Engineer: The target is a desulfoferrodoxin ferrous iron-binding domain-containing protein, with this sequence: MYFYTTKENKKILLISSELVNDSNLVLLNANTNDAAIEKHVPVVTIDGNKVNVFVGEVVHPMLEEHLISHIILETNKEVKIVKLTHNDEPKAEFILNDEKPIAVYEYCSLHSLWKKEINE

The starting minibinder is: NEIIIFKFIVFDEDSGKYLEIFAIKKEKDKYHVKAFDGEGELVEEFEVKDKEELVKKAVKLILKYFKKN

Modelled complex:
């Protein structure tokens, strides 16, 4: 799972299943923004086939100009995405169907990409 | 069934627009690429011979689709 922005427009997020190269793409490295870790690293709880995600240990604000816009689950089979608005809580629930969870990502409109690895 | 080799999910924070780009390998030297907007409507469709051409055309589409007005 690879995340990019573009050189021309830093507001674009591209999510790719494969590593790609293009002069206009910039690879995003999760957990590298200097914002508050406790508000951005996803908290992941697994209960049977349910993956519950809350962003973060301290709740992240959900405002039009500053929100968690996406919560993303990577499994060994697919990518599952929940889009959020400022009217939503910064959380998501995913259901696993004969698949193994690998990582959870969140994208913050101001503070970019954050990741929690699932090592179970 | 068709094998999805690439999936790009692209969004722009300012406009709130989405684009989903799927590449399906049809034959040894043929990839069919479809792009859908956030409403599920087909925006663009093309064929390419390899991954390099796929990425180049996809990025060009993404930059065009999200061009500031």
């Amino acid at each position: 799972m690879y995340f990019y922005t573009t050189k021309e427009n830093k507001k674009i997020l591209l999510i790719s299943s494969e590593l790609v190269n293009d002069s206009n793409l910039v690879l995003l490295n999760a957990n590298t923004n200097d914002a508050a870790i406790e508000k951005h690293v996803p908290v992941v709880t697994i209960d049977g086939n349910k993956v519950n995600v809350f962003v973060g240990e301290v709740v992240h604000p959900m405002l039009e100009e500053h929100l968690i816009s996406h919560i993303i689950l990577e499994t060994n089979k697919e990518v599952k995405i929940v889009k959020l608005t400022h009217n939503d809580e910064p959380k998501a629930e995913f259901i696993l169907n004969d698949e193994k969870p690998i990582a959870v990502y969140e994208y913050c409109s101001l503070h970019s990409l954050w990741k929690k690895e699932i090592n179970e | 069934n068709e094998i999805i080799i690439f999936k790009f999910i692209v969004f722009d924070e300012d406009s709130g627009k989405y684009l989903e780009i799927f590449a399906i390998k049809k034959e040894k030297d043929k990839y069919h690429v479809k792009a859908f907007d956030g409403e599920g409507e087909l925006v663009e469709e093309f064929e390419v011979k390899d991954k390099e051409e796929l990425v180049k055309k996809a990025v060009k589409l993404i930059l065009k689709y999200f061009k500031k007005n």

Analyst: All structures and outcomes here are computed rather than measured, with each effect on binding judged from a predicted complex and the rating of its interface.

Engineer: What does D14Q do in the binder's loop?

Analyst: The modelled interface holds steady. D14 forms a salt bridge with target K11, whereas neutral glutamine only grazes that lysine. The charge pair therefore seems dispensable. The starting design remains the parent sequence, the one that further mutations build on.

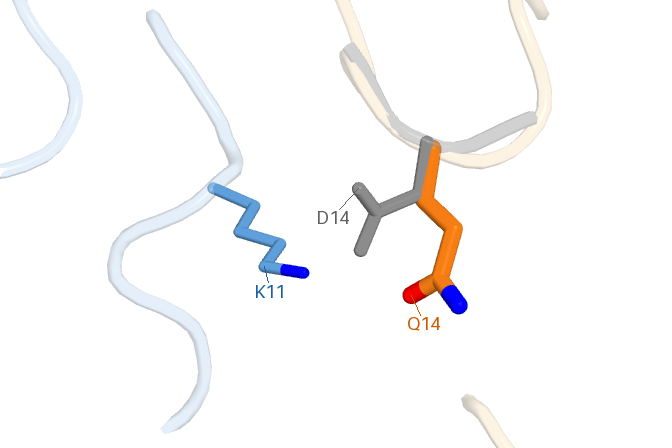
D14Q beside target K11, with the old side chain in gray, the new one in orange and target residues in blue. Here and below, any dashes link polar atoms that lie close in one sampled model; only those that persist from model to model count as bonds in the text.

Engineer: And K51R, in the binder's helix?

Analyst: This design is about as likely to bind, by the model. Arginine keeps the positive charge but gives up lysine's salt bridge to target E18 and hydrogen bond to the target L19 backbone. Binder F11 meanwhile gains contact with target I15. Either that compensates or the lost bonds matter little. K51 stays.

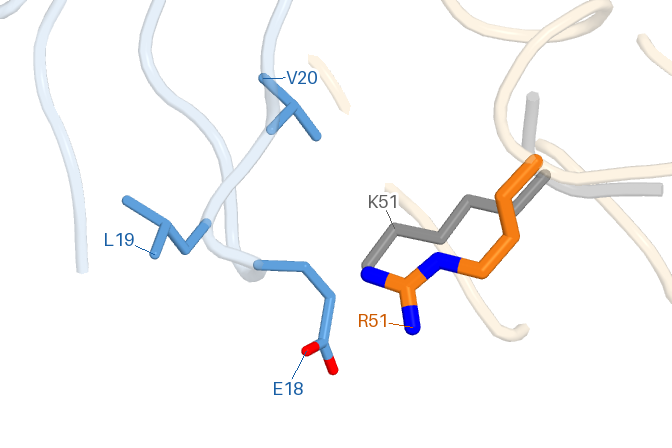
K51R with target E18, L19 and V20.

Engineer: What about V10K, on the binder's first strand?

Analyst: The modelled interface deteriorates. Valine rests against target L14, while lysine meets target I12 instead and the binder shifts. Some new contacts form, but binder E2 ends up near the like-charged target E18, and binder L63 leaves target E8. A long, charged side chain probably suits this hydrophobic spot poorly, so V10 stays.

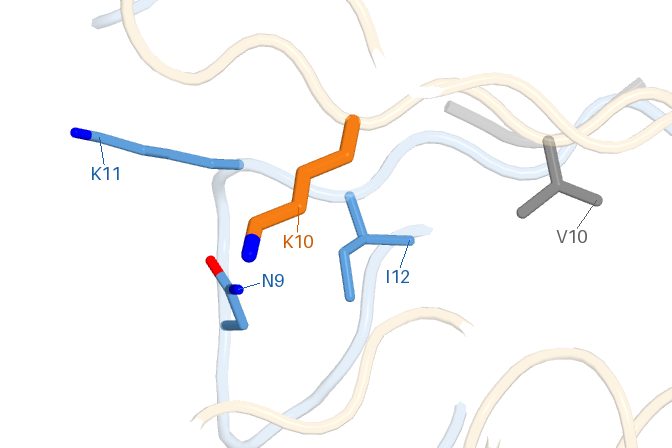
V10K with target N9, K11 and I12.

Engineer: How does F11I fare, one position along?

Analyst: There is no real change in the modelled interface. Isoleucine preserves the backbone hydrogen bond with target L13 and the contact with target H70, and also reaches target I81. An aromatic ring appears unnecessary here, but the mutation is not carried forward.

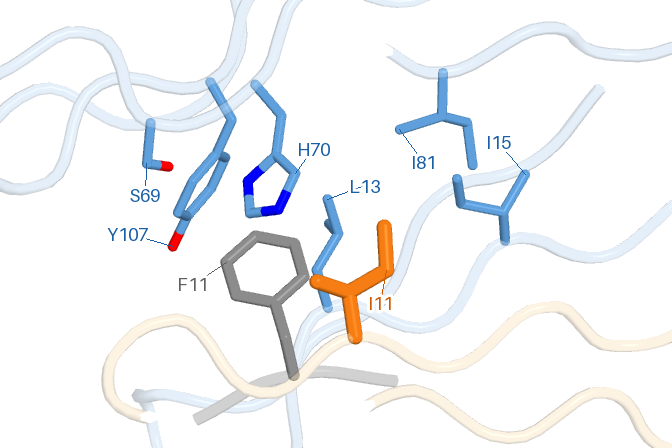
F11I among target L13, H70 and I81.

Engineer: What happens with F66L, near the end of the binder's helix?

Analyst: It makes the design less likely to bind, by the model. Leucine still touches target I12, as phenylalanine does, but binder L63 loses target T6 and E8, and binder K51 loses its bond to target L19. The larger ring may help seat the helix. The parent sequence keeps F66.

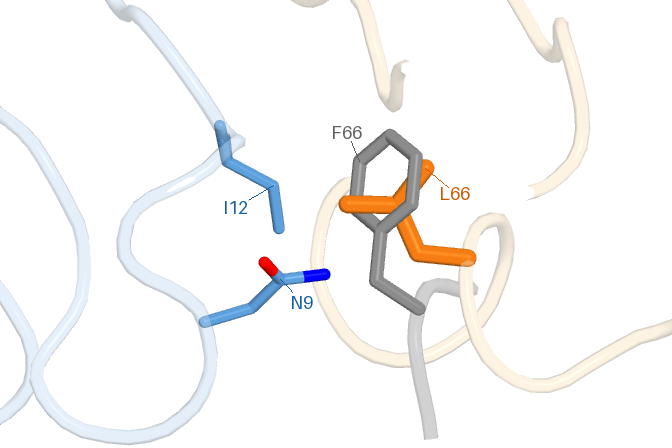
F66L beside target N9 and I12.

Engineer: Back on the first strand, what does I9L do?

Analyst: The modelled interface deteriorates. I9 pairs its backbone with target I15 and leans on target I81. Leucine pairs with target L13 instead and contacts target H70, while the binder shifts and its F66 loses target I12. Isoleucine branches next to the backbone, which favors strands and may help hold this pairing in register. I9 is retained.

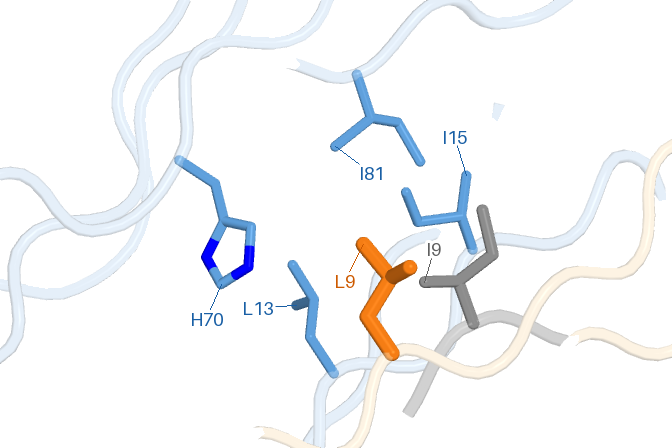
I9L with target L13, I15, H70 and I81.

Engineer: And F11L?

Analyst: This design is far more likely to bind, by the model. Leucine keeps the backbone bond to target L13 and the contact with H70, and adds packing against target L13 and I81. Binder E13 also gains contact with target S69 and hydrogen bonds to target K83 and S109. Since isoleucine reaches I81 too without benefit, leucine's particular shape probably matters, perhaps by letting the adjoining loop settle. This becomes the parent sequence.

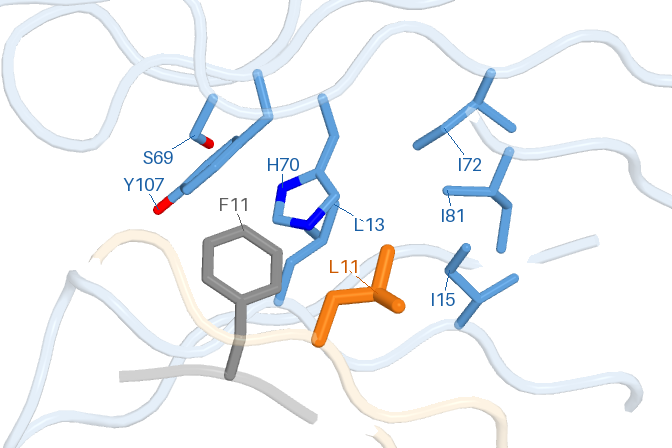
F11L among target L13, S69, H70 and I81.

Engineer: With L11 in place, what does V59T do in the helix?

Analyst: It leaves the modelled interface much as it is. Threonine resembles valine in shape and touches the same target residues, D22 and L25. This partly polar spot seems to accept a hydroxyl without rewarding it, and V59 stays.

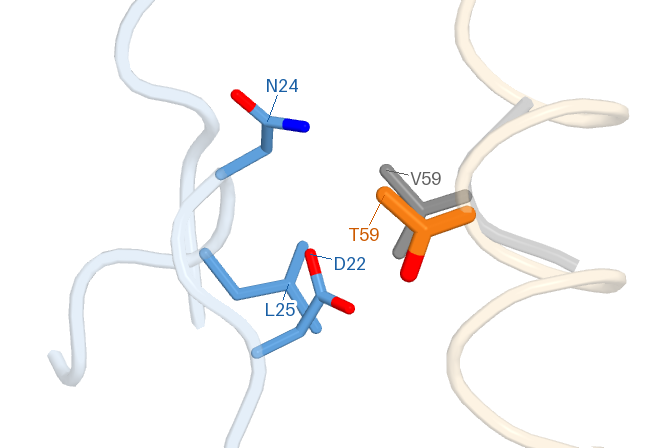
V59T with target D22, N24 and L25.

Engineer: How about F66M?

Analyst: By the model, the design is less likely to bind. Methionine maintains contact with target I12, but this position's backbone hydrogen bond to target N9 disappears, and binder I62 loses I12. With leucine also falling short, hydrophobicity alone seems insufficient, and the broad, rigid ring may be what counts. F66 remains.

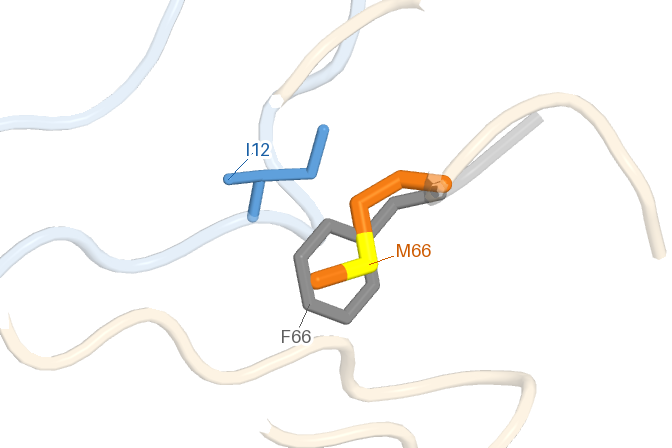
F66M beside target I12.

Engineer: What comes of D12P, at the end of the first strand?

Analyst: The modelled interface deteriorates sharply. Neither aspartate nor proline does more than brush the target, though neighboring binder E13 loses target L67, S69 and its bond to the S109 backbone. Those losses need not be the cause. Proline lacks a backbone NH and restricts the chain's angles, so it may distort the passage from strand to loop. D12 stays.

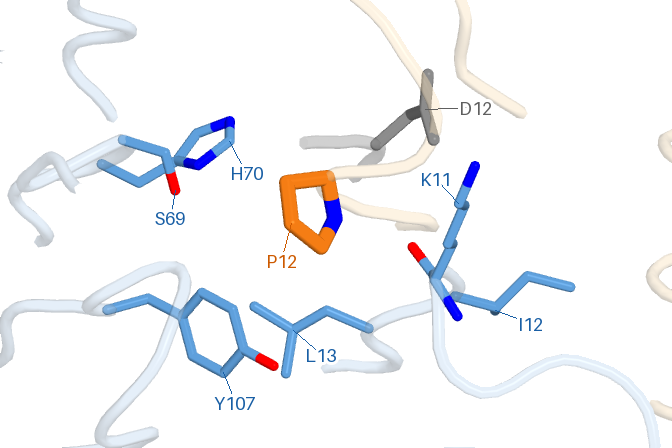
D12P near target K11, S69 and H70.

Engineer: And E13D, in the loop itself?

Analyst: That design is far less likely to bind, by the model. Glutamate pairs its backbone with target K11, lies against K11, L67 and S69, and hydrogen bonds to target S109. Aspartate retains only a bond from its backbone to target K83, and binder D14 loses its packing against K11. The charge is identical, so shorter reach is the likely problem. E13 is kept.

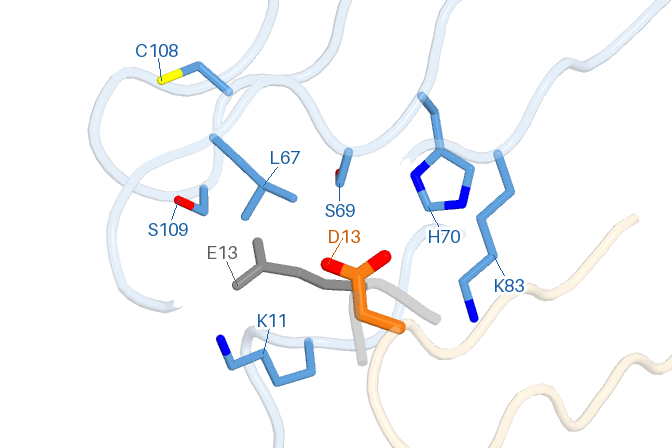
E13D with target K11, L67, S69, K83 and S109.

Engineer: What does Y18F do on the binder's second strand?

Analyst: The modelled interface is essentially unchanged. Either ring only skims target I81, so the hydroxyl seems unimportant. Binder I9 gains target I15 and V79, while binder E13 settles against target S109 and sheds the same contacts as with D12P. That suggests those losses alone do not explain proline's effect. Y18 stays.

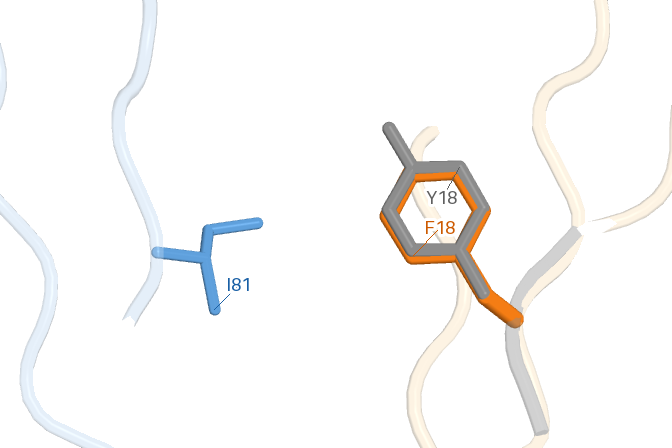
Y18F beside target I81.

Engineer: How does V10F turn out?

Analyst: The modelled interface deteriorates badly. In this parent sequence, valine makes only light contact with target I12, L13 and L14. Phenylalanine presses against L14, but binder K7 loses its hydrogen bonds to target S17. The bulk may pry the paired strands apart, and with the lysine result it suggests a need for a compact residue. V10 is retained.

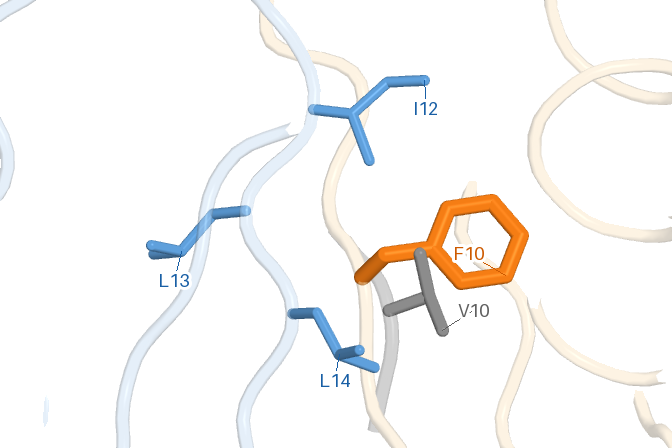
V10F with target I12, L13 and L14.

Engineer: What about E13F?

Analyst: The design becomes less likely to bind, by the model. Phenylalanine keeps the backbone pairing with target K11 and finds target H70 and Y107, but the hydrogen bonds to target K83 and S109 are gone. The ring's packing apparently cannot replace that polar network, although the surviving pairing may explain why it costs less than aspartate. E13 stays.

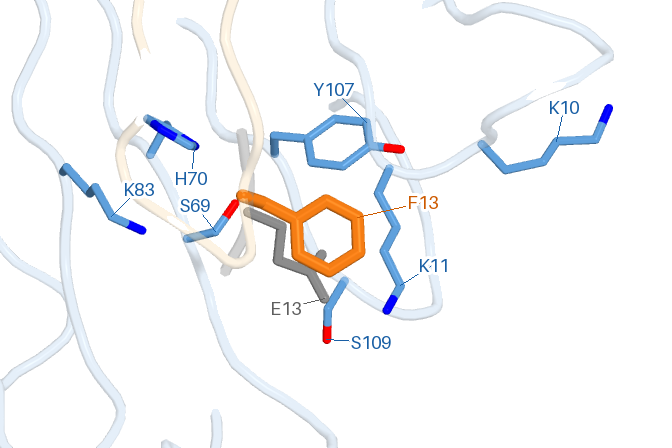
E13F among target K11, H70, K83, Y107 and S109.

Engineer: And L11Y?

Analyst: It is much less likely to bind, by the model. Tyrosine keeps the backbone bond and the contact with target H70, but trades packing against target L13 and I81 for contact and a hydrogen bond with target K83. Binder E13 loses its own bonds to K83 and S109. The long, polar ring probably fits the hydrophobic patch poorly and disturbs the loop. L11 remains.

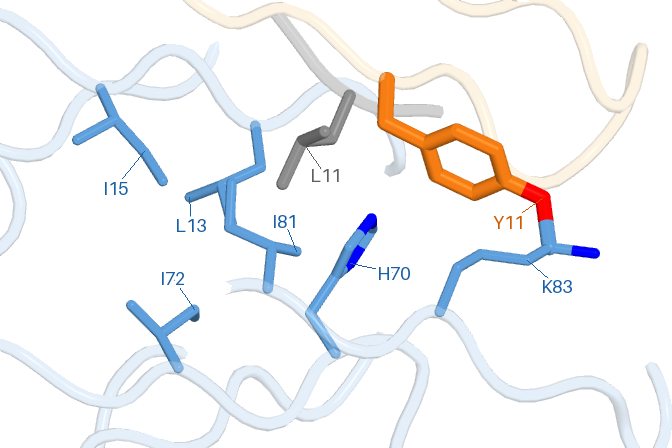
L11Y with target L13, H70, I81 and K83.

Engineer: What does F8W do on the first strand?

Analyst: The modelled interface improves. Tryptophan preserves phenylalanine's contacts with target L14, S16 and V20, extends to target L25, and hydrogen bonds to S16. Its larger ring system, which carries an NH donor, plausibly suits a hydrophobic patch containing a serine. Binder I9 also gains target V79, and the contacts of binder E13 rearrange as with Y18F. The parent sequence now includes W8.

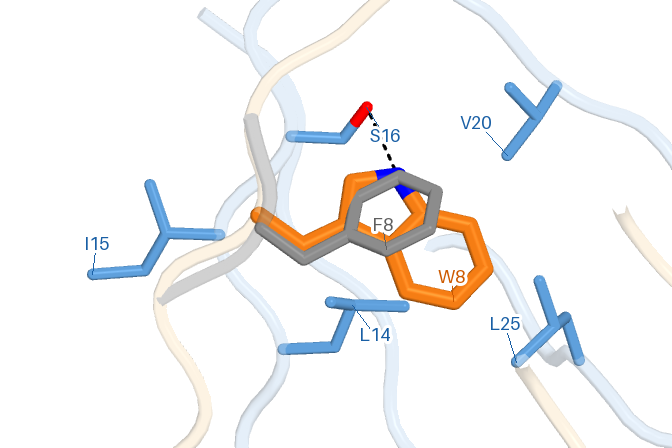
F8W among target L14, S16, V20 and L25.

Engineer: And I9A, next door?

Analyst: The modelled interface deteriorates greatly. Alanine keeps the backbone bond with target I15 but loses isoleucine's side-chain contacts with target I15, V79 and I81. A methyl group presumably leaves this hydrophobic patch unfilled, and backbone pairing alone seems insufficient. I9 stays.

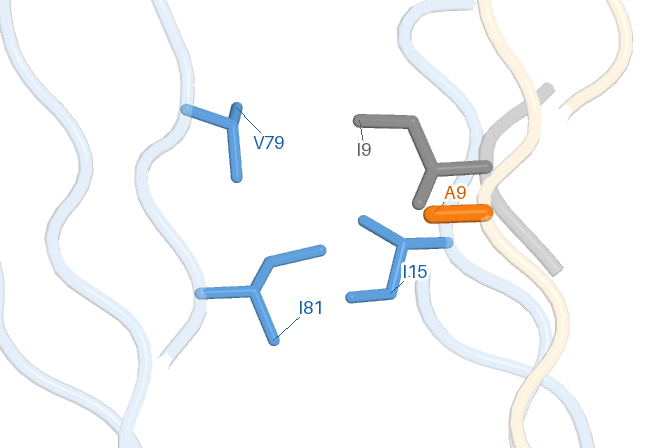
I9A with target I15, V79 and I81.

Engineer: Which design comes out best overall?

Analyst: The one carrying F11L and F8W. It is far more likely to bind than the starting design, by the model, and its interface is predicted with confidence. Its sequence is: NEIIIFKWIVLDEDSGKYLEIFAIKKEKDKYHVKAFDGEGELVEEFEVKDKEELVKKAVKLILKYFKKN

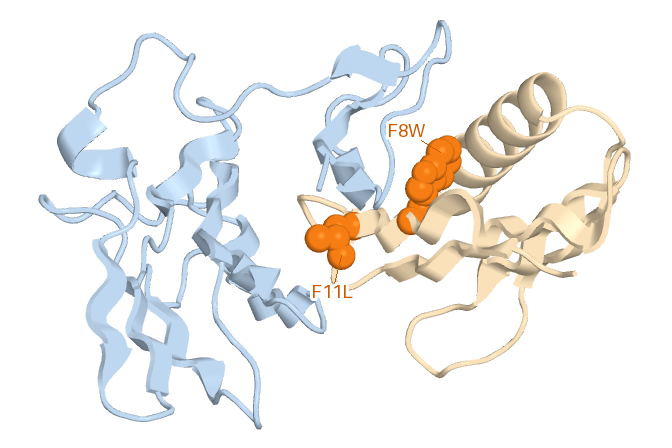
The final complex, with the target in pale blue, the binder in pale orange and the side chains from F8W and F11L as orange spheres.

Engineer: So what does this target want from a binder?

Analyst: The predictions favor a strand and adjoining loop whose K7, I9, L11 and E13 pair backbones with target S17, I15, L13 and K11. On the binder, they favor tryptophan at 8 for broad packing and a hydrogen bond, isoleucine at 9 against target I15, V79 and I81, a compact valine at 10, and leucine at 11 against target L13, H70 and I81. Position 13 does best with glutamate's length and polarity, and position 66 with phenylalanine against target I12. Binder positions 14, 18, 51 and 59 tolerate the conservative mutations tried.

The predictions argue against shrinking or rebranching I9, putting long or bulky residues at 10, tyrosine at 11 or proline at 12, shortening E13 or making it hydrophobic, and replacing the F66 ring with leucine or methionine.